# Nanobody mutations against a RelE/StbE family toxin

The target is a type II toxin-antitoxin system mRNA interferase toxin of the RelE/StbE family, from the Parcubacteria group.

Target sequence: MIIRFTSKFRKAYKKMPKMVKIRAKEREKIFRKNPFDARLDTHKLHGKYKEYWAFTVVGQYRIMLAFSGKEFVDFINIGTHDIHK

Starting nanobody, numbered sequentially along the chain: EVQLVESGGGVVQPGGSLRLSCAASGSIRNAILLAWYRQAPGKQRELVALIAKNGWTFSADSVKGRFTISRVNAKDTVYLQMNSLRPEDTALYYCYMRTEEGGRKLDYWGQGTLVTVSS

Co-folded model of the target and the binder:
């Protein structure tokens, strides 16, 4: 799999607390081995985000993503549950 | 109420090939995720390969380049082509399907088909 980081994700990531950044890197490693590892709770979103997925970083922090093409994953946003608004 | 039935397991020599089939009792057209998992004796169940509704695929590192997941919606069937089999691929292989209807997540598991790779 090839993970691509959108400009929105990069901008949001810079604003995250240090602990969230550390856990996000750890969760990315887990995701690369198994995107549906139970520790991630990877799930499909609904409503206007129905083409997107999210997984847990730490506490209420999530990464929003899309599976695209045959082998690409786009990391779209990172933040609390309100990134699904 | 969808049932998944795996077939195609058996005994094969190292370097051999097998094709697993998973027949669904209902449509797989709207499945958001289809996958194969495996469990060797004394080990935890692990993801082997998956295919998303949009055709995106993933394979575990241990099988990458050797195993290919595919789906044929017209037959309501999921396949796992397994090439270059190794003794460590010996396991019970499970078909898995996830659907979402009205925002409700539903998970379906097959009973498994046994693959034994031995010299």
């Amino acid at each position: 799999m090839i993970i691509r980081f959108t400009s929105k994700f990069r901008k949001a990531y810079k604003k995250m607390p240090k602990m969230v950044k550390i856990r996000a890197k750890e969760r990315e490693k887990i995701f690369r081995k198994n995107p549906f590892d139970a520790r991630l709770d990877t799930h499909k979103l609904h409503g206007k985000y129905k083409e997107y997925w999210a997984f847990t970083v730490v506490g209420q922090y999530r990464i929003m993503l899309a599976f695209s093409g045959k082998e690409f994953v786009d990391f779209i946003n990172i933040g609390t549950h309100d990134i699904h608004k | 109420e969808v049932q998944l039935v795996e077939s195609g397991g058996g005994v094969v020599q190292p370097g051999g090939s097998l094709r697993l089939s998973c027949a669904a009792s209902g449509s797989i057209r709207n499945a958001i995720l289809l996958a194969w998992y495996r469990q060797a004796p004394g080990k935890q169940r692990e993801l082997v390969a998956l295919i998303a509704k949009n055709g995106w695929t993933f394979s575990a590192d241990s099988v990458k380049g050797r195993f290919t997941i595919s789906r044929v919606n017209a037959k309501d069937t999921v396949y796992l082509q397994m090439n270059s089999l190794r003794p460590e691929d010996t396991a019970l292989y499970y078909c898995y399907m996830r659907t979402e209807e009205g925002g409700r997540k539903l998970d379906y598991w097959g009973q498994g088909t046994l693959v034994t790779v031995s010299s």

All structures and binding effects described here are computed, not measured.

## Step 1: F58→Y

What happens when binder F58, in CDR2, becomes tyrosine?

Result: The calculation strongly disfavors it. F58 rests against target M1, K33, N34 and P35, whereas the tyrosine variant cannot be placed reliably. The site may have no room for an added hydroxyl.

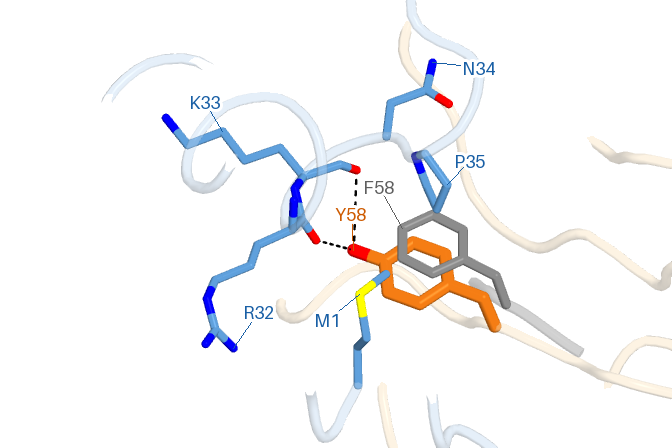
F58→Y, with the old side chain in gray, the new one in orange, and target M1, R32, K33, N34 and P35 in blue. In every panel, a dashed line is a polar contact in that particular model; the text counts only contacts that most of the models share.

## Step 2: I32→L

How does leucine compare with its isomer I32 in CDR1?

Result: Leucine is favored and enters the parent sequence. I32 contacts target K44 and W53. L32 keeps only K44, while binder L33 picks up W53. Moving the side-chain branch away from the backbone may let the loop settle more comfortably.

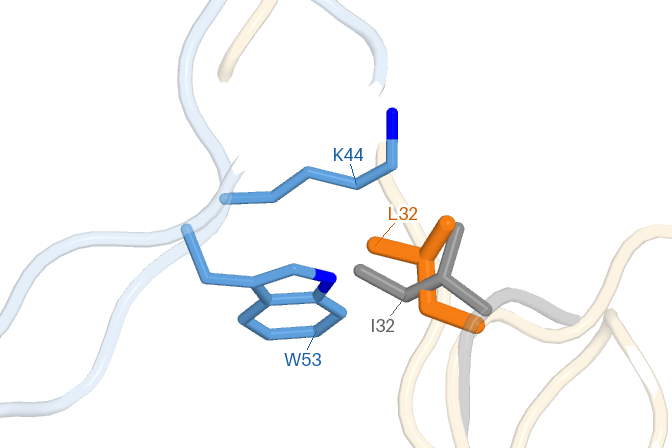
I32→L beside target K44 and W53.

## Step 3: F58→T

What does a small, polar threonine do at binder position 58?

Result: It is heavily disfavored. Of the phenyl ring's partners, only target M1 remains, and that contact is faint. Threonine seems too short to cover this patch.

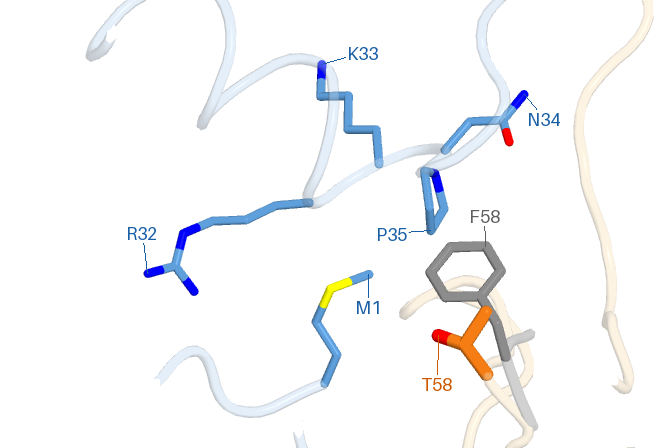
F58→T near target M1 and R32 through P35.

## Step 4: L33→N and T57→Q

How does the binder fare with asparagine in CDR1 and glutamine in CDR2?

Result: The pair is disfavored by a wide margin. Binder L33 lies against target F36 and W53, while N33 only grazes F36. Binder L32 also loses target K44, and F58 loses target N34. Position 57 keeps its backbone hydrogen bond to target K70. A polar amide facing aromatic rings is the likelier problem, though neither mutation is tested alone.

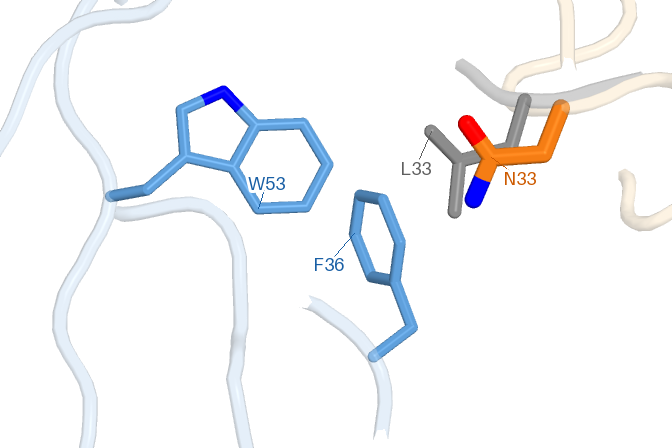
L33→N beside target F36 and W53.

## Step 5: R98→W

What follows from replacing R98 in CDR3 with tryptophan?

Result: The calculation sharply disfavors the swap. R98 hydrogen-bonds to the backbone of target T42, and with W98 no dependable binding arrangement emerges. A rigid ring probably cannot mimic arginine's flexible reach.

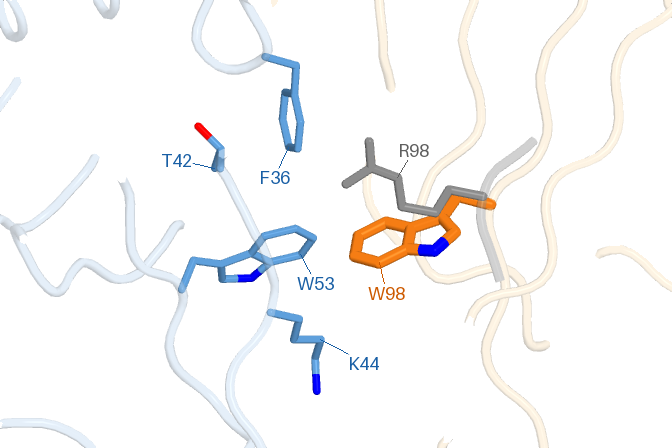
R98→W with target F36, T42, K44 and W53.

## Step 6: F58→I

How does nonpolar, branched isoleucine perform at binder position 58?

Result: It is strongly disfavored. The modelled complex is too uncertain to show what replaces the ring's contacts with target M1 and K33 through P35. Hydrophobicity alone appears insufficient.

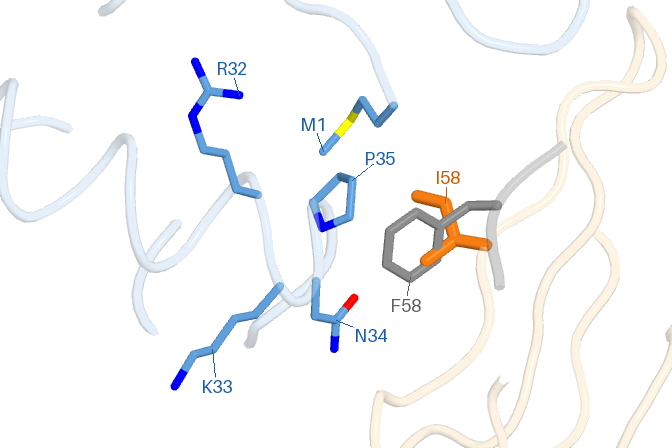
F58→I near target M1 and R32 through P35.

## Step 7: F58→L

What about leucine at the same position?

Result: Leucine is disfavored, though less severely. It retains target M1 and P35 but gives up K33 and N34, and binder T57 loses its backbone hydrogen bond to target K70. Leucine seems to replace only part of the ring's broad face.

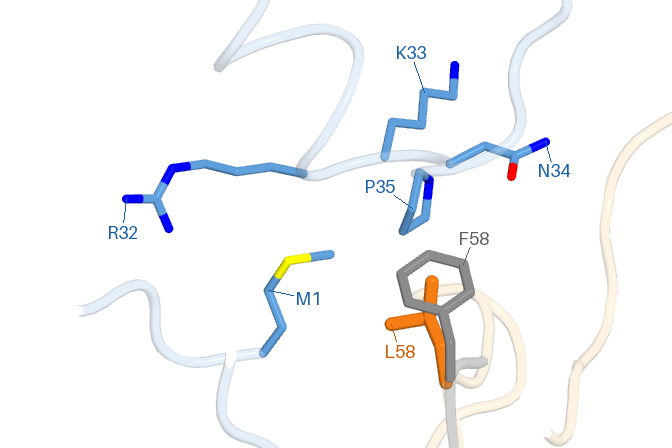
F58→L near target M1 and R32 through P35.

## Step 8: E100→W

What is the effect of tryptophan in place of E100 in CDR3?

Result: The calculation disfavors it. E100 brushes target K44 and H46, whereas W100 sits firmly against H46. Closer contact does not pay here, perhaps because a negative charge better suits the nearby lysine and histidine.

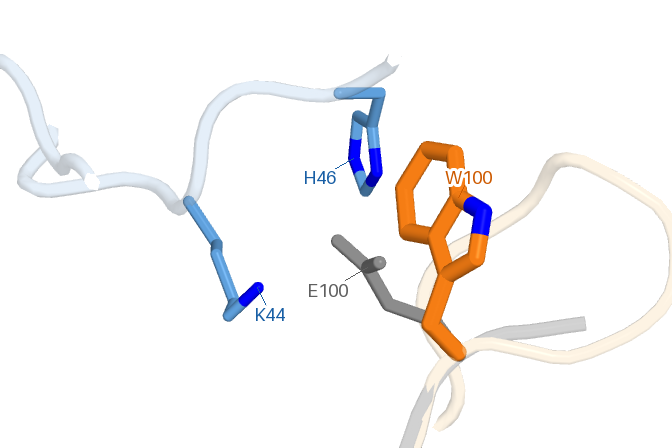
E100→W beside target K44 and H46.

## Step 9: R98→L

How does leucine compare with arginine at binder position 98?

Result: It is heavily disfavored. The hydrogen bond to the target's T42 backbone disappears, and L98 finds no lasting partner. Its side chain is shorter and has no hydrogen-bond donor, which likely explains the loss.

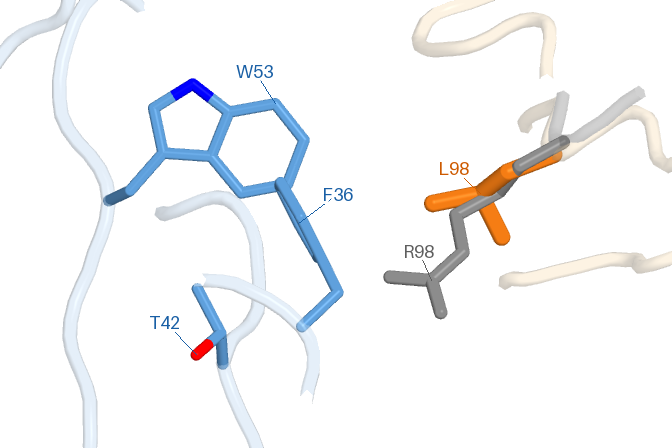
R98→L with target F36, T42 and W53.

## Step 10: L50→I

What happens when L50 in CDR2 becomes isoleucine?

Result: The calculation is about neutral, and the parent sequence keeps L50. Both isomers contact target F36, suggesting some tolerance of shape. Elsewhere, binder K105 gains a salt bridge to target D41 while binder W56 loses target P35, changes that may offset each other.

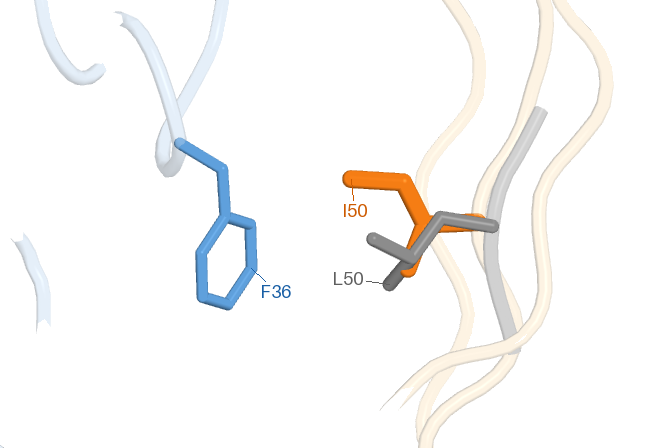
L50→I beside target F36.

## Step 11: F58→L and E100→G

How does leucine at binder position 58 combine with glycine at 100?

Result: The combination is strongly disfavored. L58 again reaches only target M1 and P35, G100 forfeits glutamate's light touch on target K44 and H46, and binder L33 loses target W53. Since F58→L alone costs less, glycine appears to add a penalty, possibly by removing charge or loosening CDR3.

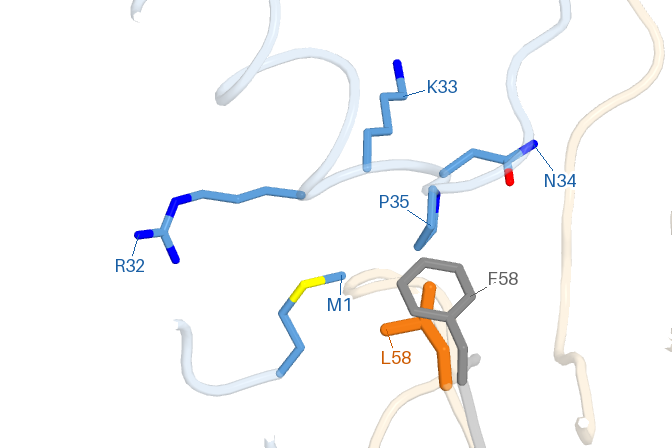
F58→L with target M1 and R32 through P35.

## Step 12: A52→L and G103→L

What do leucines do in place of A52 in CDR2 and G103 in CDR3?

Result: The calculation favors the pair, and both join the parent sequence. A52 has no consistent partner, but L52 reaches target F36 and F67. L103 lies against target H46, which glycine only skims. The added nonpolar contact plausibly outweighs binder L33 losing target W53, although this step cannot divide the credit.

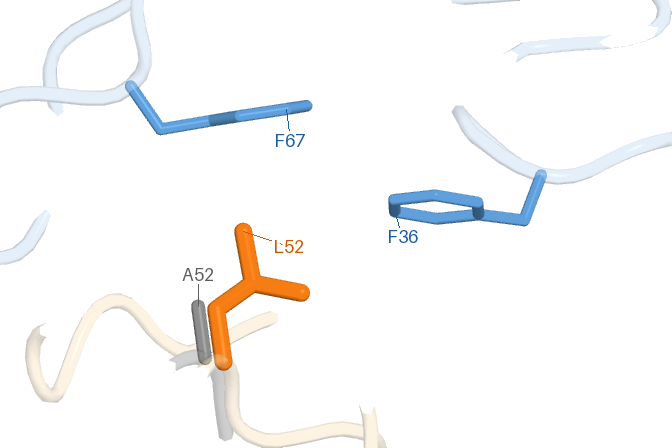
A52→L beside target F36 and F67.

## Step 13: K105→R

How does arginine compare with K105 in CDR3?

Result: Arginine is favored and carried forward. In the parent sequence K105 forms a salt bridge with target D41, which R105 scarcely contacts. Meanwhile, binder E100 gains a hydrogen bond and close packing with target H46. The benefit may therefore be indirect, through a shift in the loop.

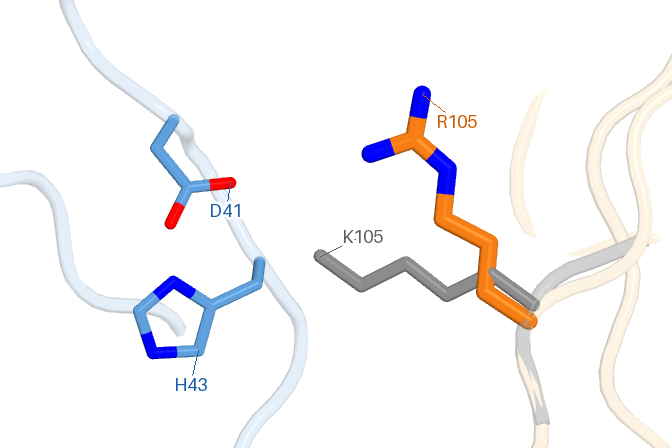
K105→R near target D41 and H43.

## Step 14: T57→R

What does arginine do in place of T57 in CDR2?

Result: It is neither favored nor disfavored, so T57 stays. Either residue makes only glancing contact with target K70, suggesting that this side chain contributes little.

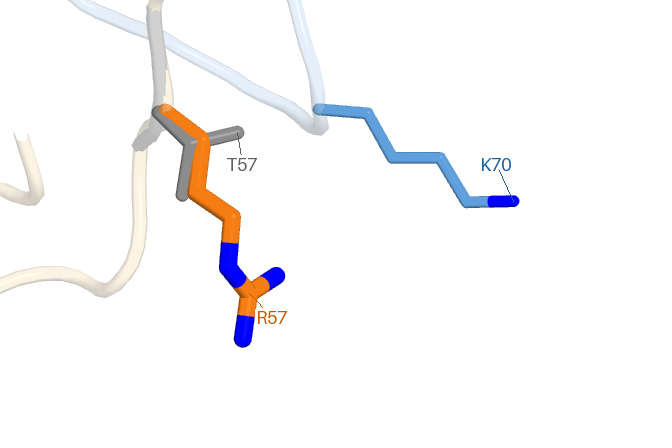
T57→R beside target K70.

## Step 15: L52→S

What happens when binder L52 becomes serine?

Result: Serine is disfavored. Contact with target F36 and F67 vanishes, as does binder N54's hydrogen bond to the F67 backbone. Binder L32 and L33 gain target W53, and T57 regains its backbone bond to target K70, apparently without compensating. This supports a contribution from L52 itself.

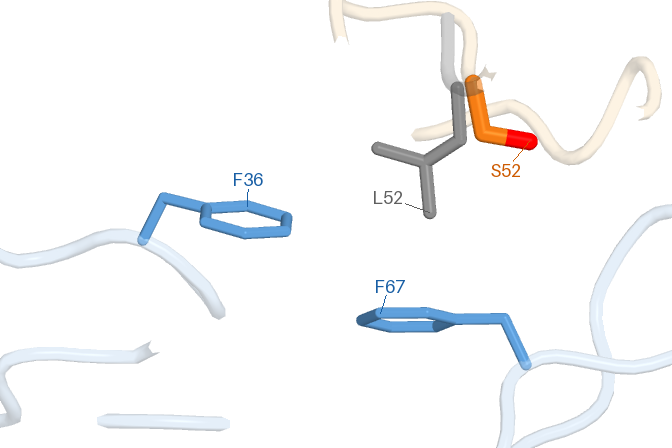
L52→S beside target F36 and F67.

## Step 16: R98→E

How does reversing the charge at binder position 98 turn out?

Result: The calculation disfavors the reversal. E98 loses the hydrogen bond to target T42 and makes no stable contact, while framework residue L47 loses target N34. A new salt bridge from binder R105 to target D41 may soften the cost.

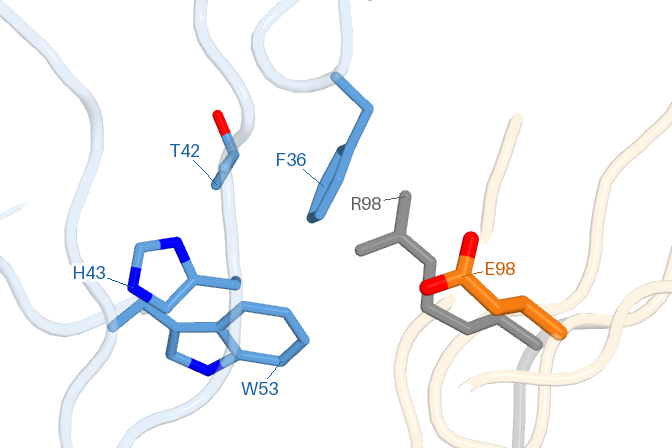
R98→E with target F36, T42, H43 and W53.

## Step 17: L103→I

What is the effect of isoleucine at position 103 in CDR3?

Result: The calculation shows no clear preference, and L103 remains. Both side chains rest against target H46, so the position of the branch seems unimportant.

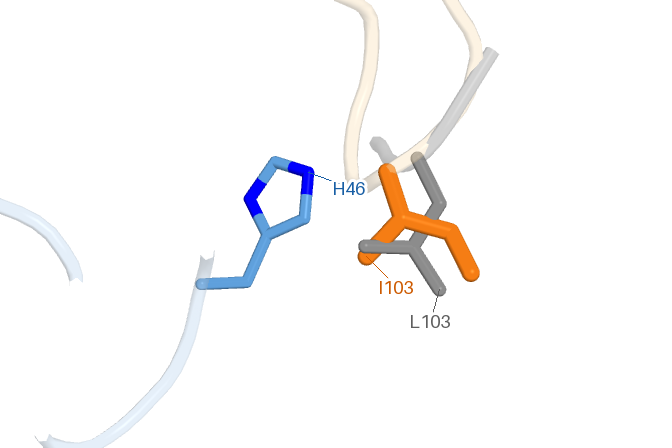
L103→I beside target H46.

## Step 18: L52→W

How does tryptophan fare at binder position 52?

Result: It is disfavored by a large margin. L52 fits against target F36 and F67, but the tryptophan variant has no trustworthy placement. Its double ring is probably too bulky for this space.

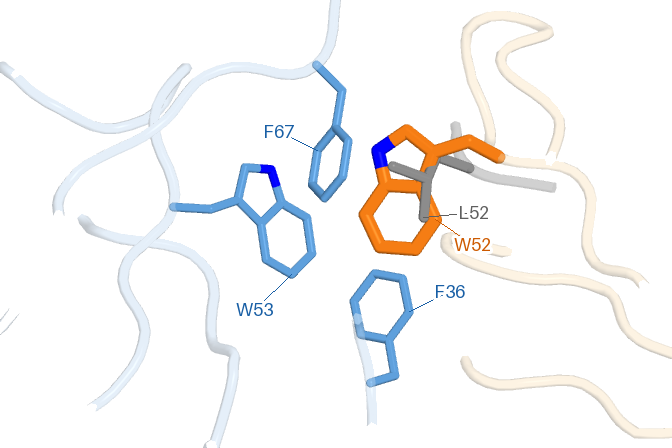
L52→W with target F36, W53 and F67.

## The final design: I32→L, A52→L, G103→L and K105→R

The best design overall comes from step 13, and the calculation strongly favors it over the starting nanobody, with a confidently predicted interface.

Final sequence: EVQLVESGGGVVQPGGSLRLSCAASGSIRNALLLAWYRQAPGKQRELVALILKNGWTFSADSVKGRFTISRVNAKDTVYLQMNSLRPEDTALYYCYMRTEEGLRRLDYWGQGTLVTVSS

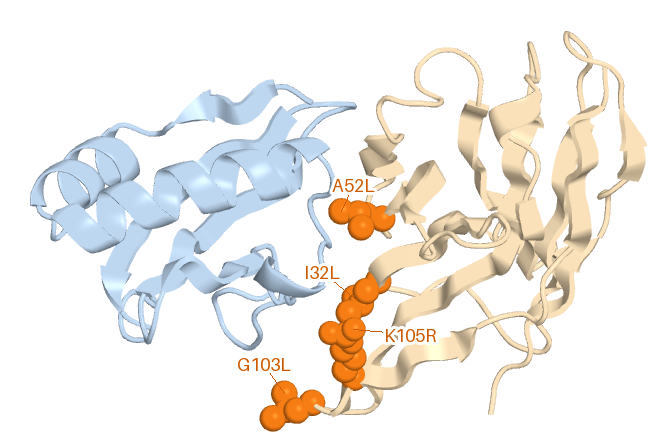
The final complex, with the target in pale blue, the binder in pale orange and side chains that differ from the start as orange spheres.

## What this target wants from a binder

The predictions favor medium-sized nonpolar side chains around target F36, supplied by binder L33, L50 and L52, with L52 also reaching target F67. They prefer phenylalanine at 58, across target M1 and K33 through P35, and arginine at 98, bonded to the target's T42 backbone. Binder N54 and W56 hydrogen-bond to the target backbone at F67 and F72 respectively, and W56 covers a broad patch, though neither is varied here.

Near target K44 and H46, the preferred design has leucine at 32, glutamate at 100 and leucine or isoleucine at 103, along with arginine at 105. Position 50 accepts isoleucine, and 57 accepts arginine.

The predictions argue against replacing F58 or R98, putting serine or tryptophan at 52, trading E100 for tryptophan or glycine and, less certainly, making position 33 polar.